# Mutating a nanobody against GrpE

The target is protein GrpE from Candidatus Woesebacteria: MPKRKQKPDQEALILKNQLARALADYDNLSKRVERENAEMHIRVTARVVRQLLPVFDMVSDTQRHLKDAGLAMAMAQLIESLKALGIEQIKAEPGMAFDEALHEAVDSVDDEKRKAGEIVSVALSGWKFVEGPVIRHAKVVVRR

The starting nanobody, numbered sequentially along its chain: EVQLVESGGGLVQAGGSLRLSCVASGIPIRLLTMAWYRQPPGNERDWVATIDGDEIDYADSVKGRFTVSRDNAKNTLYLQMNSLEPEDTATYYCWDRLLDIWGQGTLVTVSS

Computed backbone of the complex, before any changes:
């Protein structure tokens, strides 16, 4: 004859509720750790990149005079390595609309009735996470 | 020595199409971030489009009408221009960001 399960069923319900609570706590902790790791990655990566950007800027400035294919290949590889880390150059070209989220206007020039708010030139390259915050705004001259 | 040479310009009627080429020598085009610019008569150079890896960006004035592509085997960048308008009349230049070099340009004239 099957045993009456009143006490085992009541005890099983208590354990089931305790397990559900422990599983929920584990899930919450797991999600928090994932968020903290992603935030840490962003902070550390941005700090490292900010230290390296002056070096990239110096190489870019030197290349304006050298126009060397070998250095261009090295710069291209560096840019690809940064992309692999989720970091890209901010898009800024003469004729593009100024975007305050991505660009910093460091000067302005009067125009012969050309459209105000366009980028005239790029003074310094900007960098951002592909899917994330700006690391350094592109510094641009804008048309007033 | 690295060189960029544009070709394919000419006279075309409004609504017509033209394909420009930019042949690079001295460096593989695959490694470059390149752009097309144009200079209308008596005006400043204006940005047209940029290719960086597989990502292509266009100026609003040409979006939907112009297409950039490249052929790594021929070391050539292309600009396919469709639905041409008289305001597209300009000398078209290709440019490389990493070398900061320009081609000599190719003239496109769009008649009304």
């Amino acid at each position: 004859m099957p045993k009456r399960k009143q006490k085992p069923d009541q005890e099983a319900l208590i354990l089931k509720n305790q397990l559900a609570r422990a599983l929920a706590d584990y899930d919450n902790l797991s999600k928090r750790v994932e968020r903290e790791n992603a935030e840490m990655h962003i902070r550390v990566t941005a700090r490292v990149v900010r230290q390296l950007l002056p070096v990239f800027d110096m190489v870019s400035d030197t290349q304006r005079h050298l126009k060397d294919a070998g250095l261009a290949m090295a710069m291209a590889q560096l840019i690809e390595s940064l992309k692999a880390l989720g970091i890209e150059q901010i898009k800024a070209e003469p004729g593009m609309a100024f975007d305050e989220a991505l660009h910093e206007a460091v000067d302005s020039v009067d125009d012969e009735k050309r459209k105000a708010g366009e980028i005239v030139s790029v003074a310094l390259s900007g960098w951002k996470f592909v899917e994330g915050p700006v690391i350094r705004h592109a510094k641009v001259v804008v048309r007033r | 020595e690295v060189q960029l040479v544009e070709s394919g310009g000419g006279l075309v009627q409004a609504g017509g199409s033209l394909r420009l080429s930019c042949v690079a020598s001295g460096i593989p085009i695959r490694l470059l971030t390149m752009a097309w610019y144009r200079q209308p008569p008596g005006n400043e150079r204006d940005w047209v489009a940029t290719i960086d890896g597989d990502e292509i960006d266009y100026a609003d004035s040409v979006k939907g009408r112009f297409t950039v592509s490249r052929d790594n085997a021929k070391n050539t960048l292309y600009l396919q221009m469709n639905s041409l308008e008289p305001e597209d009349t300009a000398t078209y230049y290709c440019w490389d960001r990493l070398l900061d070099i320009w081609g000599q340009g190719t003239l496109v004239t769009v008649s009304s």

Every structure and verdict here comes from computed predictions, not binding measurements.

## D57F+L99R+I101N

This candidate is predicted to weaken binding drastically. In the starting incumbent, CDR2's D57 forms a salt bridge with target K91, while CDR3's L99 and I101 lie against target K67. Phenylalanine cannot keep that bridge, and arginine may repel K67, but the model finds no reliable pose to check.

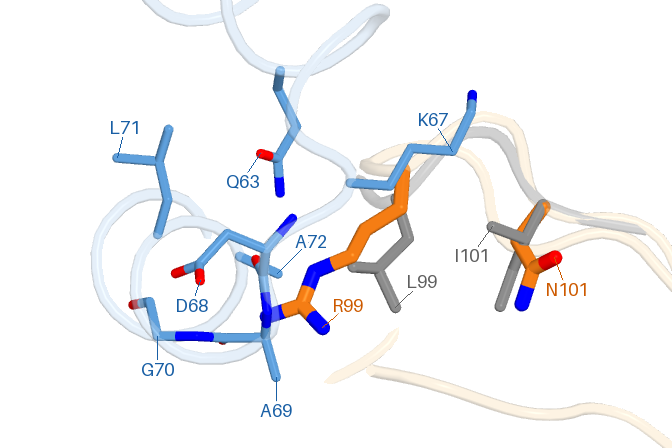
L99R+I101N overlaid on the earlier pose near target K67, D68 and A72, with old side chains gray, new ones orange and target residues blue. Only one of the repeated predictions is pictured each time, with dashes for its possible hydrogen bonds; the text counts only contacts that most of the models share.

## L31R+D57F+L99E

By the model, this trio is far less likely to bind, and its placement is uncertain. CDR1's L31 originally touches target M73, so a nonpolar contact turns charged. D57's charge disappears again, and E99 could put an acid beside target D68.

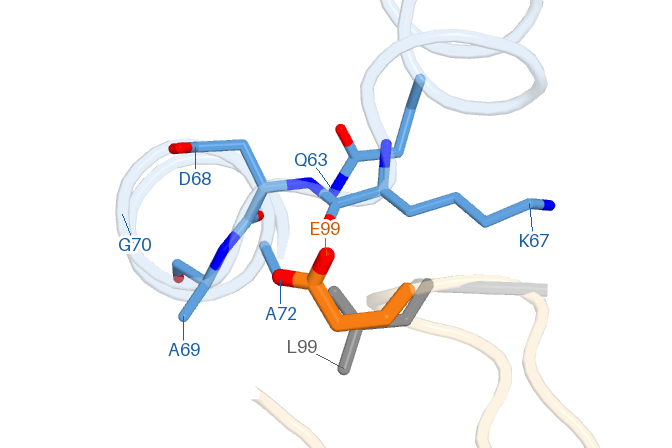
L99E overlaid on the earlier pose, near target K67, D68 and A72.

## R97S+L99V

Predicted binding drops sharply with R97S+L99V, leaving no dependable pose. Serine cannot reproduce the salt bridge from CDR3's R97 to target E93. Valine may be too short for leucine's spot against target K67, D68 and A72.

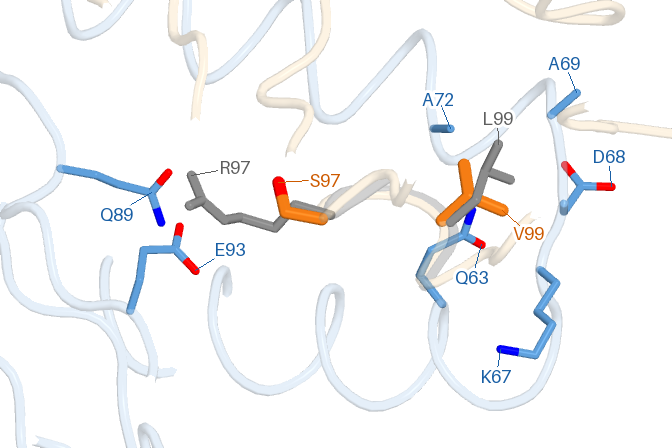
R97S+L99V with target K67, A72 and E93.

## E55D+R97S+L99I

These mutations are predicted to diminish binding severely. CDR2's E55, which pairs with target K91, stays acidic, and isoleucine keeps position 99 hydrophobic. The lost R97 salt bridge or isoleucine's branching could be responsible; no trustworthy complex emerges to distinguish them.

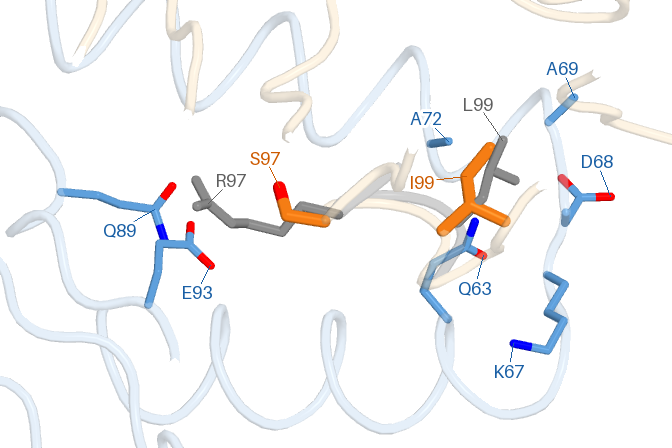
R97S+L99I with target D68, A72 and E93.

## L31I+T50Q+R97L

The model rates this combination much less likely to bind and cannot place it firmly. L31I is conservative beside target M73, but the other mutations both alter partners of target E93. Glutamine may overshoot the hydrogen bond made by CDR2's T50, and leucine offers the acid no polar partner.

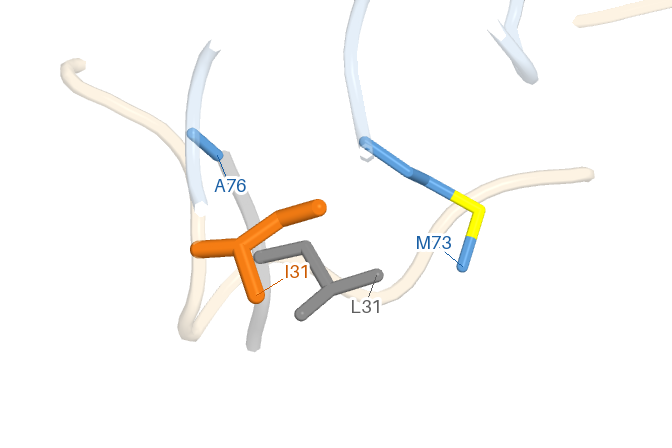
L31I beside target M73 and A76.

## G26L+L99Y+D100E

Binding is predicted to weaken greatly here, with no settled pose. CDR1's G26 only grazes target A69, and CDR3's D100 hydrogen-bonds through its backbone to target K67. Added bulk at 26 or 99 may crowd this stretch of GrpE.

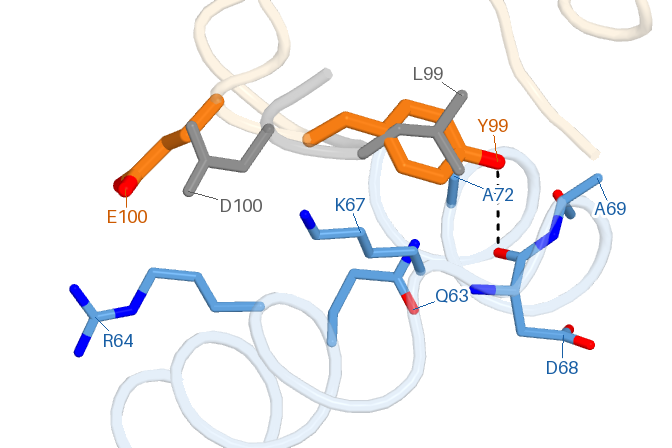
L99Y+D100E near target R64, K67 and D68.

## D57L+L98V

This pair is far less likely to bind, by the model, which leaves its orientation unresolved. CDR3's L98 nestles against A72, M75 and A76 on a target helix, where valine probably has less reach. D57L also gives up the salt bridge to target K91.

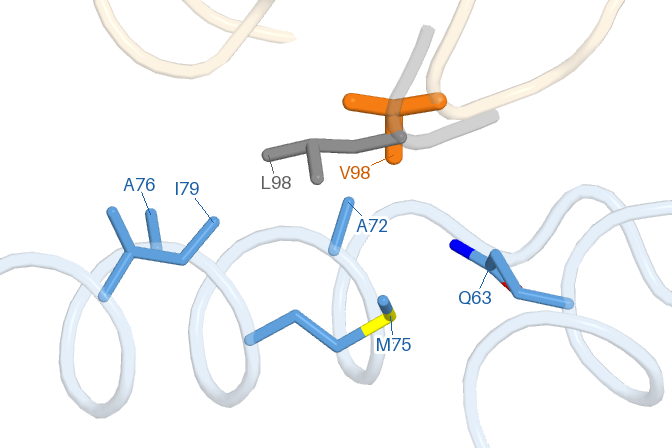
L98V facing target A72, M75 and A76.

## T50S+L98S+D100N

A steep fall in predicted binding follows these mutations, and no convincing pose remains. S50 keeps a hydroxyl for target E93, and N100 could keep the backbone bond to target K67. The likeliest suspect is S98, small and polar against a hydrophobic patch.

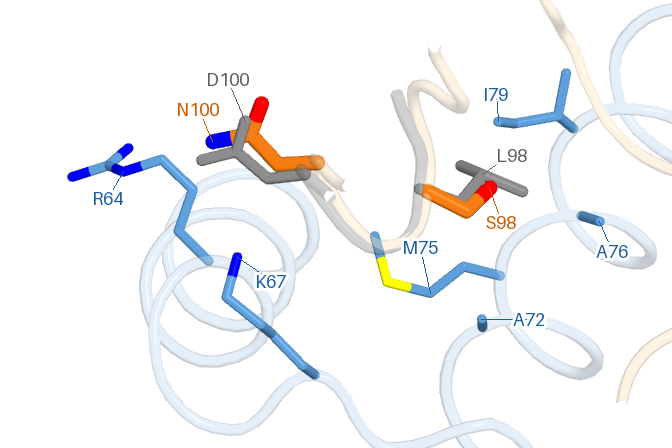
L98S+D100N with target K67, A72, M75 and A76.

## E55D+D100Q

E55D+D100Q is predicted to strengthen binding and becomes the incumbent. Q100 retains the backbone bond to target K67, and its longer, neutral side chain adds a hydrogen bond to the backbone of target S60. D55 keeps the salt bridge to target K91, losing some packing there but sitting clear of target E88's like charge in this pose. Either mutation could supply the gain.

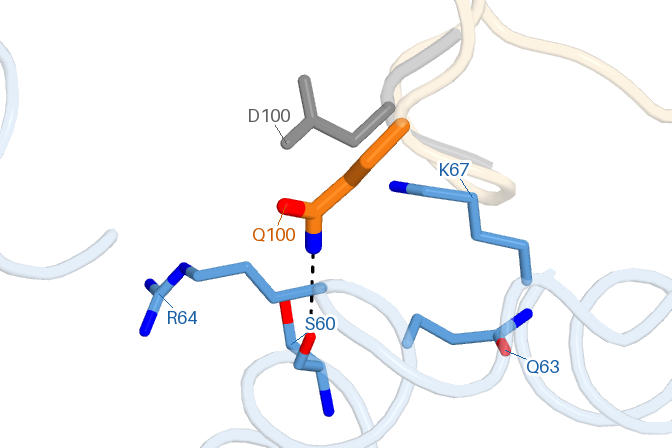
D100Q among target S60, Q63, R64 and K67.

## L31R+D52M

Predicted binding is essentially unchanged by L31R+D52M, so the incumbent stays. R31 trades contact with target M73 for a salt bridge to target E80. In CDR2, M52 gives up aspartate's salt bridge to target K83 and leans on target Q89. Binder P28 now covers M73 and L98 reaches target I79, so gains and losses may cancel.

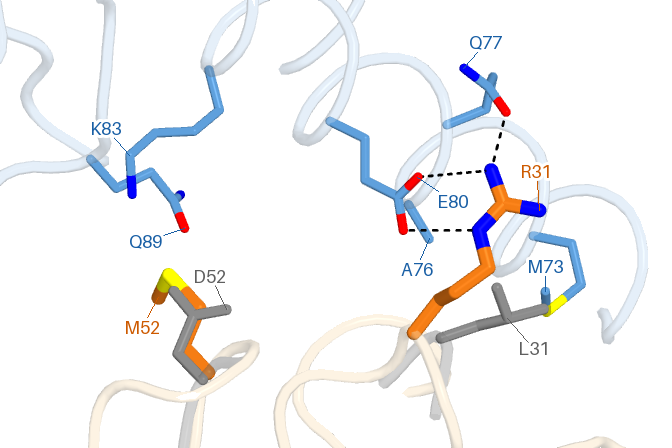
L31R+D52M with target M73, E80, K83 and Q89.

## L31R+M34L

The model finds this pair about as likely to bind as the incumbent, and it is not kept. R31 bridges to target E80 while still touching target M73. Binder position 34 makes no lasting target contact with either side chain. The contacts do not explain why the extra bridge brings no benefit.

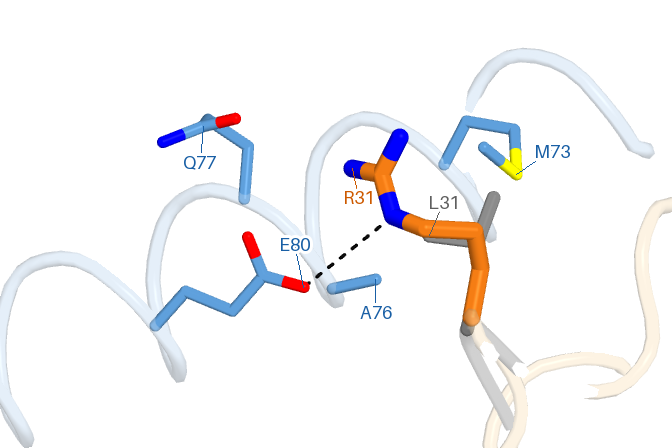
L31R near target M73 and E80.

## L31R+R97Y

Together, these mutations are predicted to diminish binding dramatically, and the pose becomes unreliable. Tyrosine removes R97's charge pairing with target E93. Since R31 was tolerated in the preceding candidates, suspicion falls on Y97 in this particular combination.

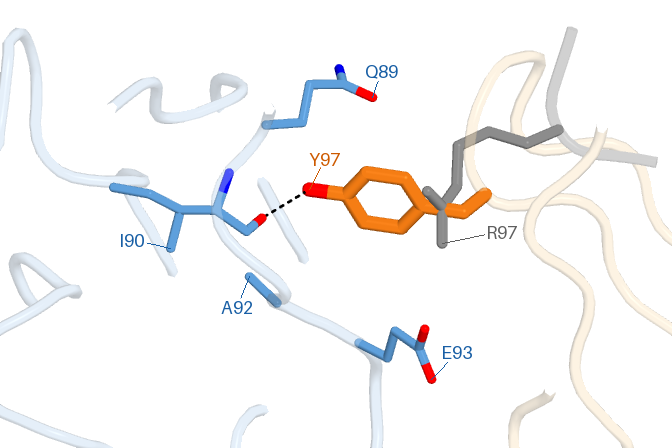
R97Y near target Q89 and E93.

## G26P+T50E

G26P+T50E is much less likely to bind, according to the model, which settles on no clear arrangement. Glutamate replaces T50's hydrogen bond to target E93 with probable repulsion. Proline may also constrain CDR1 near target A69.

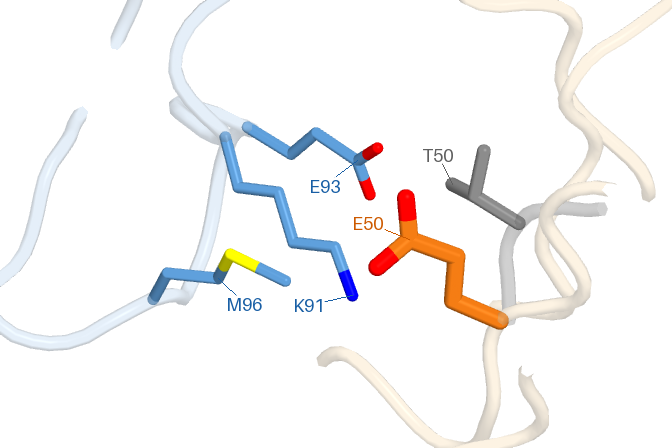
T50E near target K91, E93 and M96.

## L99F+Q100D

This candidate is predicted to weaken binding heavily and yields no credible pose. Reverting to D100 presumably forfeits glutamine's bond to target S60. Aspartate was tolerated in the starting design, however, so the rigid F99 ring beside target K67, D68 and A72 is also suspect.

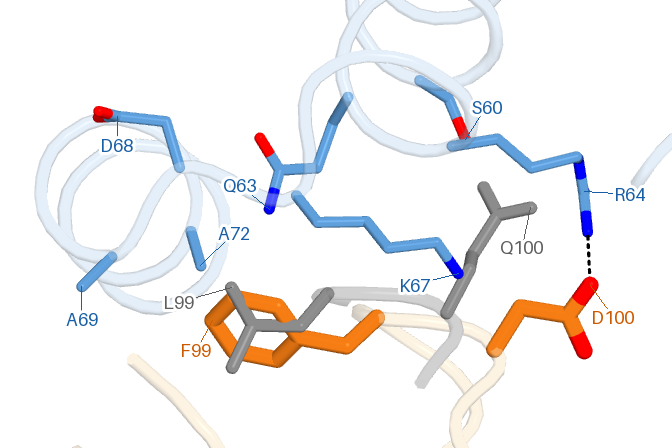
L99F+Q100D with target S60, K67, D68 and A72.

## D52Q+L99S

D52Q+L99S is predicted to diminish binding, though a pose survives. S99 hydrogen-bonds to target Q63 and, through its backbone, to K67, but loses leucine's packing. Q52 drops the salt bridge to target K83 and merely brushes Q89. Binder L31 also loses target M73, and L98 its backbone bond to Q63. The new polar contacts apparently cannot compensate.

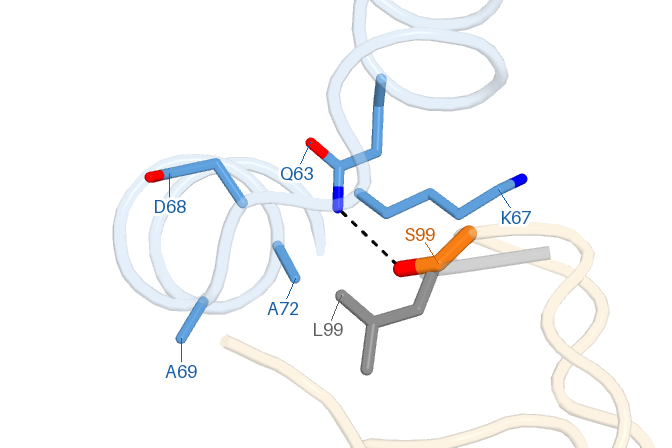
L99S near target Q63, K67 and A72.

## D52M+R97Y

The model finds D52M+R97Y more likely to bind, making it the new incumbent. Y97 replaces the salt bridge to target E93 with a hydrogen bond. M52 swaps target K83 for contact with Q89, and binder L98 extends to target I79. Both mutations fared differently when paired with L31R, so context seems to matter, though the contacts do not reveal why.

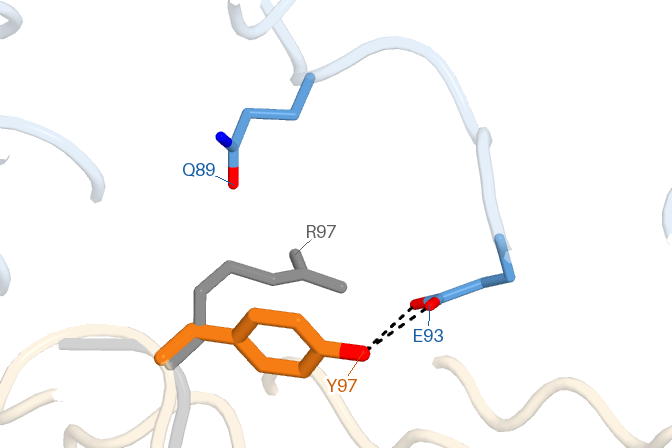
R97Y beside target Q89 and E93.

## L31R+T33P+M34L

This CDR1 trio is predicted to boost binding and is carried forward. The incumbent's L31 only skims target A76, whereas R31 forms a salt bridge with target E80. Neither 33 nor 34 steadily contacts GrpE, before or after, but they may shape the loop. Binder P28 gains target M73, and Y37 and Y97 engage target E93 more fully, while M52 loses target Q89. The credit cannot be divided among the mutations.

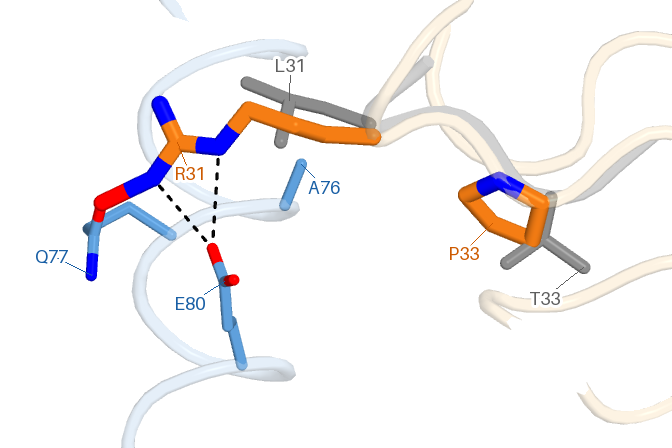
L31R+T33P near target A76, Q77 and E80.

## The resulting design and what GrpE favors

The best design overall carries L31R+T33P+M34L+D52M+E55D+R97Y+D100Q. It has a confident modelled interface and is predicted to bind far more strongly than the start.

Its sequence is: EVQLVESGGGLVQAGGSLRLSCVASGIPIRRLPLAWYRQPPGNERDWVATIMGDDIDYADSVKGRFTVSRDNAKNTLYLQMNSLEPEDTATYYCWDYLLQIWGQGTLVTVSS

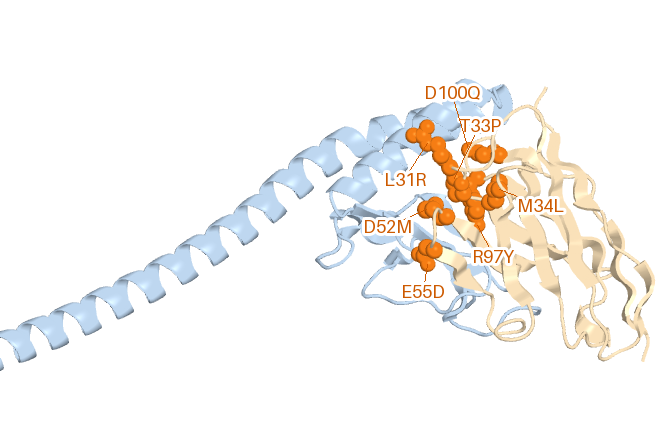
The whole final complex, with GrpE pale blue, the nanobody pale orange and mutated side chains as orange spheres.

The predictions favor hydrophobic coverage of the target's helical surface: binder L98 against A72, M75, A76 and I79, L99 against K67, D68 and A72, and I27 and P28 over M73. At the edges, they favor glutamine at 100 for target S60 and, in the final context, arginine at 31 for target E80.

Target E93 appears to want hydrogen-bond donors, supplied by binder Y37, T50 and Y97, with W47 resting alongside. Acids suit the target's basic residues: binder D57 pairs with K91, and D46 with K113 and R114. Binder D55 ends up near target E88 without its K91 bridge, so its value is less clear.

The predictions discourage replacing L98 or L99, making 57 hydrophobic, putting an acid at 50, or leaving 97 with a short or purely nonpolar side chain. Because every candidate combines mutations, these remain inferences about individual positions.